Student: The target is an RraA family protein from Fournierella sp., with this sequence: MTDISTEELVARYKKLYTGIVSDAMDQLGLRKHLLPAYLRPLTPDMVIAGPAFTGLGEPVTDEACNDNDIRFAMLESIQPCDIPVWQTNMTDTCAHWGGLMTRSTRQAGGCGAIIDGGVRDVNDILQQGFPVFARFYSCGSSLGRWRICSFQQPIQIGEITIHPGDFMMADIDGVLAVPREHILEVLERAEDMAAREDSMGKDMEAGLGIRAAYDKYGTI

The starting binder is a nanobody: QVQLVESGGGSVQAGGSLRLSCAASGSLSSIYAMGWFRQAPGKEREGVAALNRKDGDTYYANSVKGRFTVSLDNAKNTVYLQMNSLKPEDTALYYCAAGRVKAPLSLLLRFMDYWGQGTQVTVSA

Folding the sequences together gives this model.
């Protein structure tokens, strides 16, 4: 139990859905875990699960403020299974994520991206099979408009503070973060709840009424 | 341009304390990270302590955690390093640095745009 690889955690979380993980977190007293509802997947079937690689950016007005060596060094520090999570300080004047960043993150073994900002190159990202959640689409480059100024530090998206390594999970129903110290506890609770829900559903398809199902499982 | 001037180095016996200062001047609006690095003879320069200039969060190397404290006086644009319970292995040339990106301390060296001249700290057994 204590020596579970990140890859195994990702695989197990991907068998769940955000609704049941959120319910498990509520039962554990971890009620503040939902990122803003405006974060939407590029396609309805996109699913994200993995540890956060956090980034924070700021607006700029001069292309000299964008330093590719800094940006490339940051991208090279991404680890397998990482999920870039960008706080953009609610800027809406450009894309903060695109096809090149998708390729670089995939090369490092990253498993998706959650961008509280804009995305471009969507057709290219879709052909790469890489899940992205974003606030909006924009065709404009960040060059001379916006830059990363902090990475792998705590960030704030909505009312949620996200620390490096917090476990991100996202699907069509929404986006949540599991604090890194609770990843396994939440996973095991959610798996148990899912197994009970599945057994209850099979009984109801076999004819058990909702009141009797509740009496038997107590999970409604 | 940003200029950084260190002071406060010197010699002290093991177990003693020193306080380093780094006065920053120039155009500081784009500076996100400030901190201290050190280089012992024959070794690579390493991060000691850093802070996020915008929110004040601080970060420390494991070897100094609990013994050293980094702080910022915004009115004077001065970064301090309070070094307590000093050990002979803390002997090094200490550099103040400032950069436009805050990153994990282990990577931060690459992201520092401006450097001071260094101040020597020597800890005798």
């Amino acid at each position: 139990m204590t020596d579970i690889s990140t890859e195994e955690l990702v695989a197990r979380y991907k068998k769940l859905y955000t609704g049941i993980v959120s319910d498990a977190m509520d039962q554990l007293g971890l009620r503040k875990h939902l990122l803003p509802a405006y974060l939407r997947p590029l396609t309805p079937d996109m699913v994200i699960a993995g540890p956060a690689f956090t980034g924070l950016g700021e607006p700029v007005t001069d292309e000299a403020c964008n330093d590719n060596d800094i940006r490339f060094a940051m991208l090279e520090s991404i680890q397998p299974c990482d999920i870039p999570v960008w706080q953009t300080n609610m800027t809406d004047t450009c894309a903060h994520w695109g096809g090149l960043m998708t390729r670089s993150t995939r090369q490092a073994g990253g498993c998706g991206a959650i961008i509280d900002g804009g995305v471009r190159d969507v057709n290219d990202i879709l052909q790469q099979g890489f899940p992205v959640f974003a606030r909006f689409y924009s065709c404009g480059s960040s060059l001379g408009r916006w830059r990363i100024c902090s990475f792998q530090q705590p960030i704030q998206i909505g009312e949620i503070t996200i620390h490096p390594g917090d476990f991100m999970m996202a699907d069509i129903d929404g986006v949540l973060a599991v604090p890194r110290e609770h990843i396994l506890e939440v996973l095991e609770r959610a798996e148990d709840m899912a197994a009970r829900e599945d057994s209850m559903g099979k009984d109801m398809e076999a004819g058990l009424g909702i009141r009797a199902a509740y009496d038997k499982y107590g999970t409604i | 341009q940003v200029q950084l001037v260190e002071s406060g180095g010197g010699s002290v016996q093991a177990g003693g304390s020193l306080r380093l200062s780094c006065a920053a001047s120039g155009s500081l609006s784009s500076i996100y990270a400030m901190g201290w690095f050190r280089q012992a003879p024959g070794k690579e320069r390493e991060g000691v302590a850093a802070l996020n200039r915008k929110d004040g969060d601080t970060y420390y190397a494991n070897s100094v955690k609990g013994r050293f404290t980094v702080s910022l006086d915004n009115a004077k644009n001065t970064v301090y390093l309070q070094m307590n319970s000093l050990k002979p292995e803390d002997t090094a040339l200490y550099y103040c640095a400032a950069g436009r990106v805050k990153a994990p301390l282990s990577l931060l060296l690459r992201f520092m745009d401006y450097w001071g001249q260094g101040t020597q700290v020597t800890v005798s057994a």

How does it sit on the target?

Tutor: It has no reliably predicted placement. All structures and effects on binding discussed here are computed, not measured. Residues are numbered sequentially along each chain, without an antibody scheme.

Student: The first step is p.Val101Ile/p.Leu107Val/p.Phe111Arg, in the binder's CDR3 loop. What happens?

Tutor: The original residues have no assignable contacts. The combination is predicted to weaken binding and is dropped. Its placement stays uncertain, and no single replacement can be blamed.

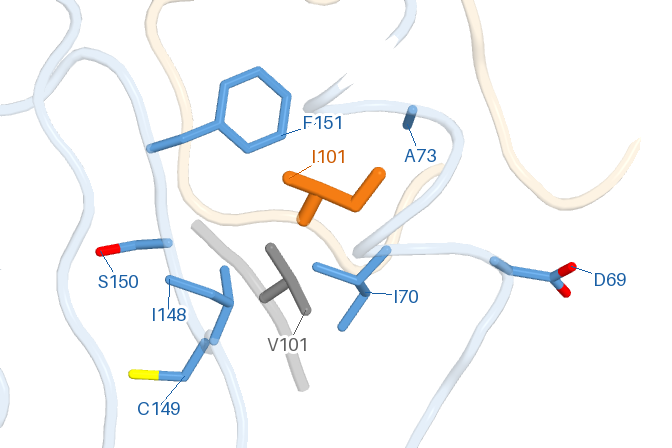
The p.Val101Ile replacement, with the old side chain gray, the new one orange, and target residues including Ile70, Cys149 and Phe151 blue. Throughout, dashed lines are the polar contacts of just the one model drawn; the description keeps to bonds found in a majority of the models.

Student: What about p.Pro104Val, in the same loop?

Tutor: Pro104 likewise has no defined partners. The variant is a poorer predicted binder than the start, with no dependable pose to explain why.

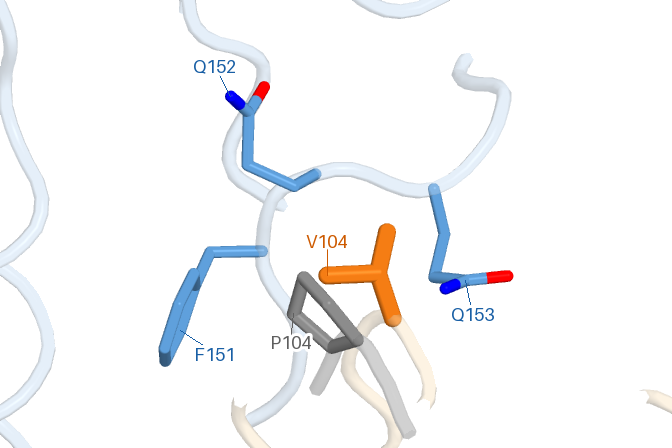
Binder p.Pro104Val with target Phe151, Gln152 and Gln153.

Student: And p.Arg100Val, also in CDR3?

Tutor: What Arg100 touches is unknown at this point. Valine is expected to reduce affinity, so the start remains the baseline. The pose is still unresolved.

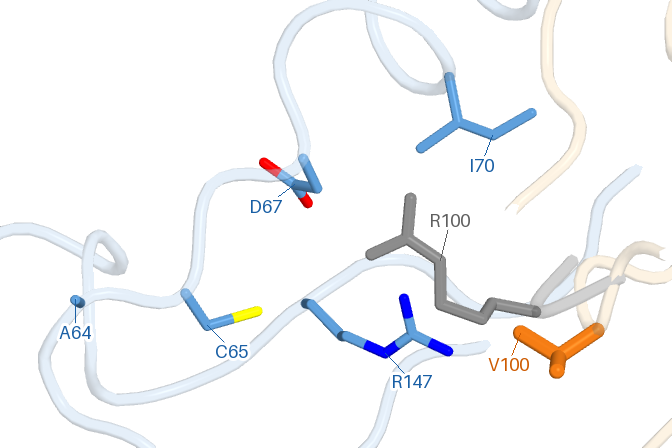
Binder p.Arg100Val with target Asp67, Ile70 and Arg147.

Student: How does the CDR3 charge reversal p.Arg110Asp fare?

Tutor: Arg110 has no established contacts either. The replacement is computed to be favorable and joins the baseline. The nanobody now takes a defined position, yet Asp110 makes no lasting contact with the target, so its effect may be indirect, perhaps through loop shape.

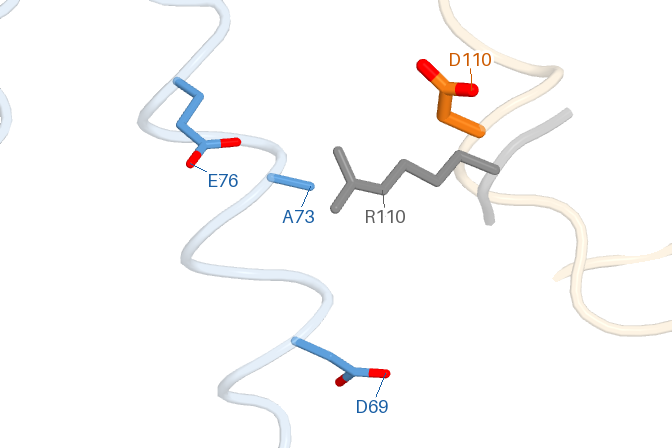
Binder p.Arg110Asp with target Asp69, Ala73 and Glu76.

Student: What does p.Val101Ile do alone on this baseline?

Tutor: Val101 nestles against target Ile70, Cys149, Ser150 and Phe151. Isoleucine is predicted to diminish binding, so valine stays. The pose becomes uncertain again, suggesting that this spot has no room for an extra carbon.

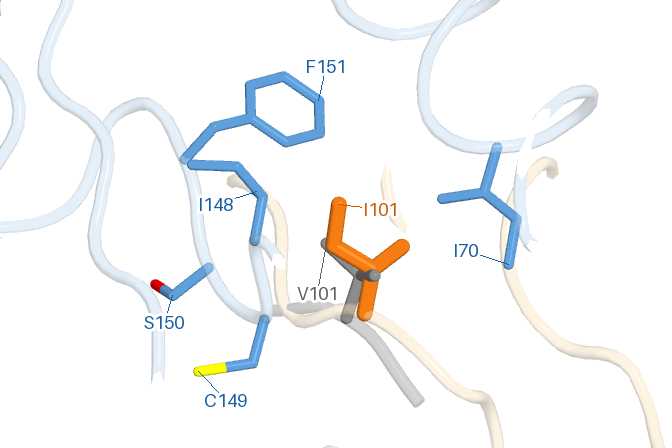
Binder p.Val101Ile with target Ile70, Cys149, Ser150 and Phe151.

Student: And p.Tyr59Phe, over in CDR2?

Tutor: Tyr59 lies against target Gln153 and hydrogen-bonds to it. The replacement is computed to be unfavorable and is discarded. No clear pose survives. Phenylalanine lacks only the hydroxyl, so that group probably helps anchor the nanobody.

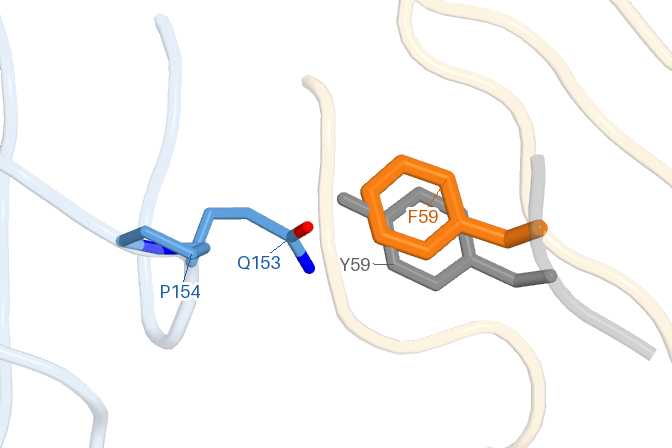
Binder p.Tyr59Phe with target Gln153 and Pro154.

Student: What comes of p.Lys102Met in CDR3?

Tutor: Lys102 forms backbone-to-backbone hydrogen bonds with Cys149 and Phe151 in a target strand, and rests against target Ser150 and Gln153. Methionine is predicted to boost binding greatly and is carried forward. The contacts are unchanged, so they don't explain the gain. Possibly a slim, neutral chain fits here without the cost of stripping water from a charge.

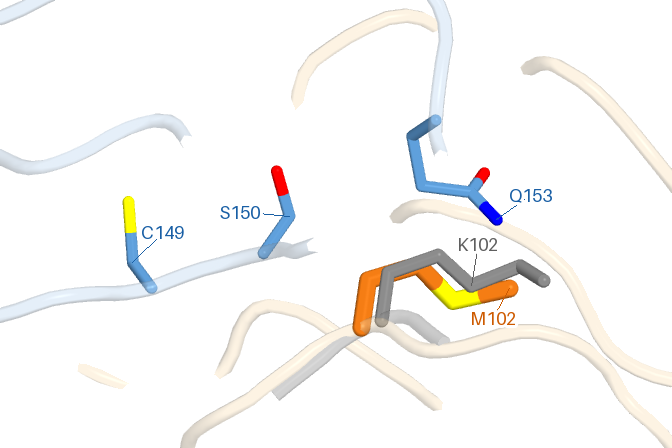
Binder p.Lys102Met with target Cys149, Ser150 and Gln153.

Student: Further along CDR3, what about p.Leu107Phe?

Tutor: Leu107 leans on target Phe151. The change is expected to reduce affinity, and leucine is retained. The new ring finds no consistent partner, which suggests that shape matters here as well as hydrophobicity.

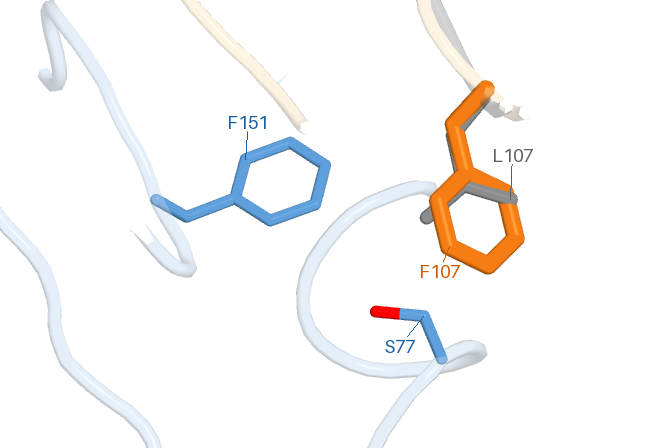
Binder p.Leu107Phe with target Ser77 and Phe151.

Student: How does p.Arg100Glu compare with the baseline?

Tutor: Arg100 hydrogen-bonds through its backbone to target Arg147. The glutamate variant is a poorer predicted binder and is set aside. That bond persists, pointing to the side chain. With target Asp67 in the site, a positive charge may suit better, which would also fit the valine result.

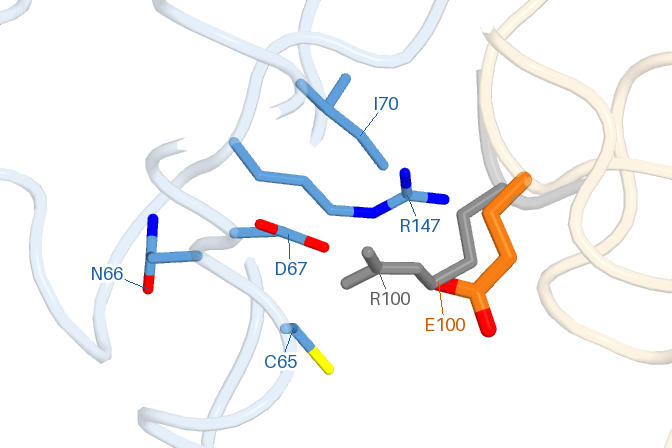
Binder p.Arg100Glu with target Asp67, Ile70 and Arg147.

Student: What about p.Tyr32Asn/p.Tyr59Phe/p.Phe111Met, spanning all three CDRs?

Tutor: Tyr32, in CDR1, touches target Glu58 and Cys149, hydrogen-bonding to the former. Tyr59 bonds to target Gln153, and Phe111 sits against target Ile70, Ala73 and Phe151. Together the replacements are predicted to weaken binding, and none is kept.

Asn32 only grazes its partners, Phe59 touches Gln153 without the hydrogen bond, and Met111 loses Ala73. Binder Ser30 and Arg100 also lose their backbone bonds to target Arg147. Any of these losses could contribute.

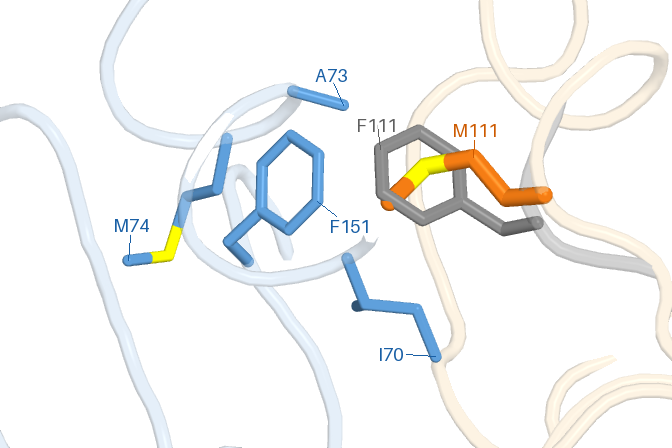
Binder p.Phe111Met with target Ile70, Ala73, Met74 and Phe151.

Student: And p.Phe111Tyr by itself?

Tutor: Phe111 starts against the same target residues, Ile70, Ala73 and Phe151. Tyrosine is computed to be unfavorable, leaving the baseline as it is. It keeps those contacts and adds hydrogen bonds to the target backbone at Ala73 and Met74. These may not repay the cost of burying a hydroxyl.

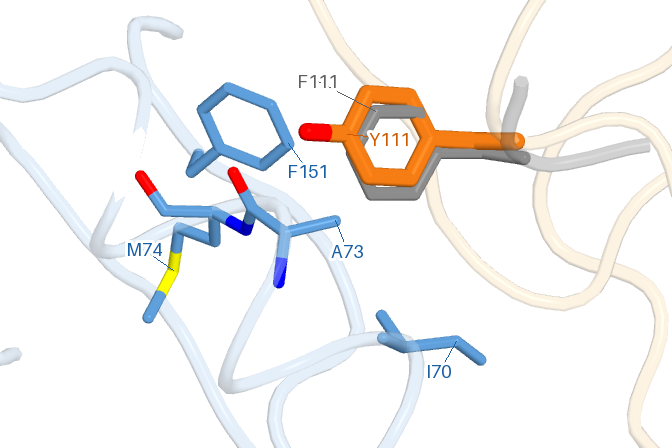
Binder p.Phe111Tyr with target Ile70, Ala73, Met74 and Phe151.

Student: What follows from p.Arg100Pro/p.Pro104Asp/p.Asp113Gln, all in CDR3?

Tutor: Arg100 has its backbone bond to target Arg147, Pro104 rests on target Phe151 and Gln152, and Asp113 has no regular partner. This step is predicted to diminish binding sharply and is rejected.

Pro100 keeps the bond and touches target Ile70, while Gln113 hydrogen-bonds to target Asp67 and the binder's Ala103 backbone to target Gln153. However, Asp104 merely brushes the target, and hydrogen bonds from binder Ser30 to target Arg147 and binder Tyr32 to target Glu58 disappear. The losses plausibly outweigh the gains, though the replacements cannot be separated.

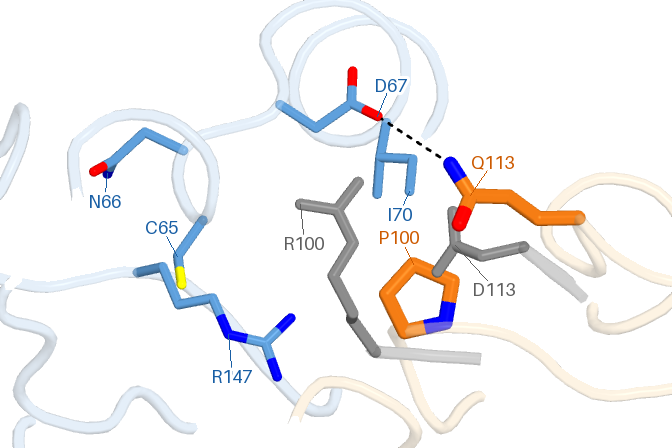
Binder p.Arg100Pro/p.Asp113Gln with target Asp67, Ile70 and Arg147.

Student: What about p.Tyr32His/p.Asp55Asn/p.Ala103Met?

Tutor: Tyr32 meets target Glu58 and Cys149, Asp55 in CDR2 has no persistent contact, and Ala103 in CDR3 touches target Phe151. The set is expected to enhance affinity, and all three enter the baseline.

His32 keeps the Glu58 hydrogen bond and the Cys149 contact, Asn55 skims target Pro154, and Met103 stays on Phe151. Binder Asn52 gains a hydrogen bond to target Gln153, while binder Phe111 trades target Phe151 for Asp69. The added bond or methionine's larger nonpolar surface might help, but no replacement can take the credit alone.

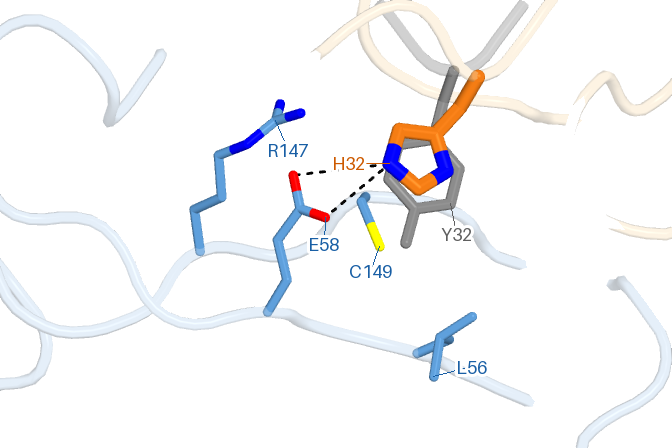
Binder p.Tyr32His with target Glu58, Arg147 and Cys149.

Student: How does p.Met102Phe turn out?

Tutor: Met102 pairs its backbone with target Cys149 and Phe151 and lies against Ser150 and Gln153. The variant is a far poorer predicted binder, so methionine stays. Those contacts remain, but binder Asn52 loses its bond to target Gln153, and binder Phe111 leaves target Asp69. The bulky ring may shift the surrounding interface.

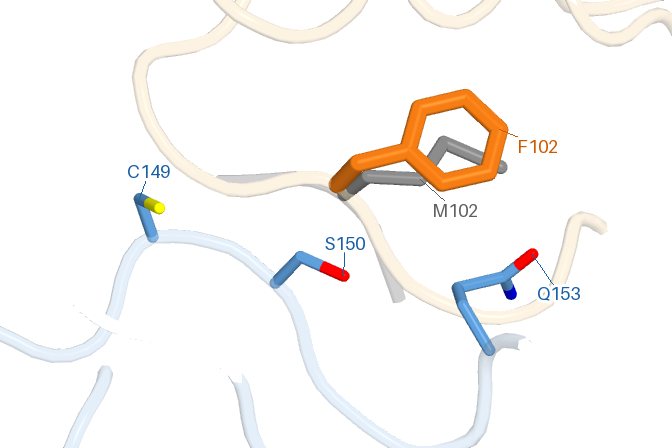
Binder p.Met102Phe with target Cys149, Ser150 and Gln153.

Student: And p.Leu107Ile?

Tutor: Leu107 still contacts target Phe151. Its isomer is predicted to weaken binding and is not adopted. Ile107 reaches Phe151 too, so the contacts give no explanation, though branching nearer the backbone may fit less comfortably.

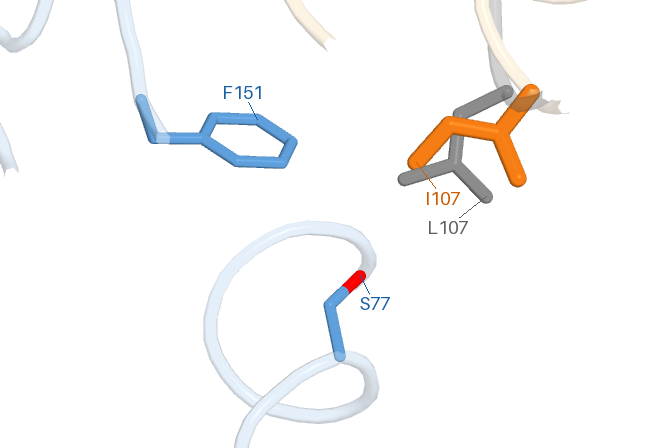
Binder p.Leu107Ile with target Ser77 and Phe151.

Student: What does p.Ser30Asn do in CDR1?

Tutor: Ser30 makes a backbone hydrogen bond to target Arg147. The replacement is computed to be roughly neutral, and the baseline keeps serine. Asn30 makes the same bond, presumably because it depends little on the side chain.

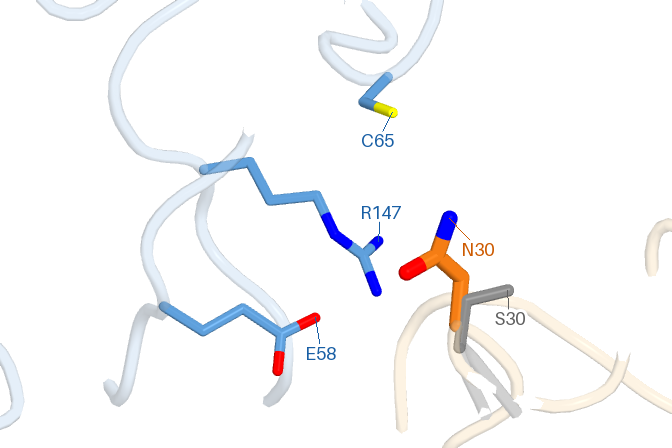
Binder p.Ser30Asn with target Glu58, Cys65 and Arg147.

Student: Which design comes out best overall?

Tutor: The one carrying p.Tyr32His/p.Asp55Asn/p.Lys102Met/p.Ala103Met/p.Arg110Asp. It is a far better predicted binder than the start, with a confidently modelled interface. Its sequence is: QVQLVESGGGSVQAGGSLRLSCAASGSLSSIHAMGWFRQAPGKEREGVAALNRKNGDTYYANSVKGRFTVSLDNAKNTVYLQMNSLKPEDTALYYCAAGRVMMPLSLLLDFMDYWGQGTQVTVSA

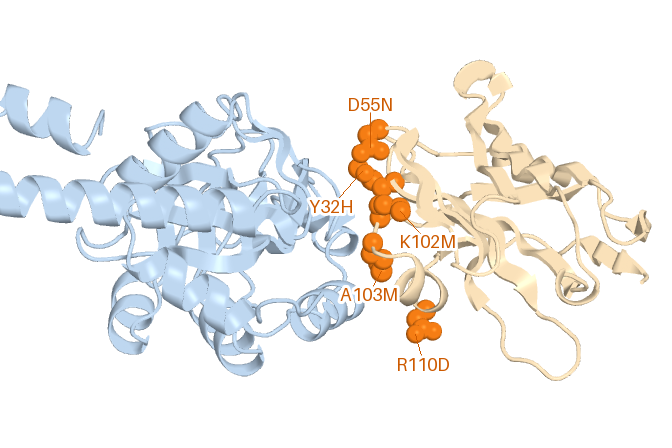
The whole final complex, with the target pale blue, the binder pale orange, and side chains that differ from the start as orange spheres.

Student: So what does this target want from a binder?

Tutor: The predictions favor a CDR3 that pairs backbones with the target strand at Cys149 and Phe151, using a flexible, uncharged methionine at binder position 102. Nonpolar Val101, Met103, Pro104 and Leu107 gather around target Phe151, while Phe111 covers the target helix at Asp69, Ile70 and Ala73.

Around that core, they favor hydrogen-bonding side chains: His32 for target Glu58, and Asn52 and Tyr59 for target Gln153. The backbones of Ser30 and Arg100 hold target Arg147. In the final model Arg100 also forms a salt bridge with target Asp67, although binder Asp113 leaves a like charge near that acid. Aspartate is preferred to arginine at binder position 110, apparently indirectly.

The predictions argue against extra bulk at binder position 101, a phenyl ring at 102 or 107, isoleucine at 107, giving up Arg100, removing the hydroxyl at 59 or adding one at 111. Extra hydrogen bonds alone do not guarantee a better predicted binder.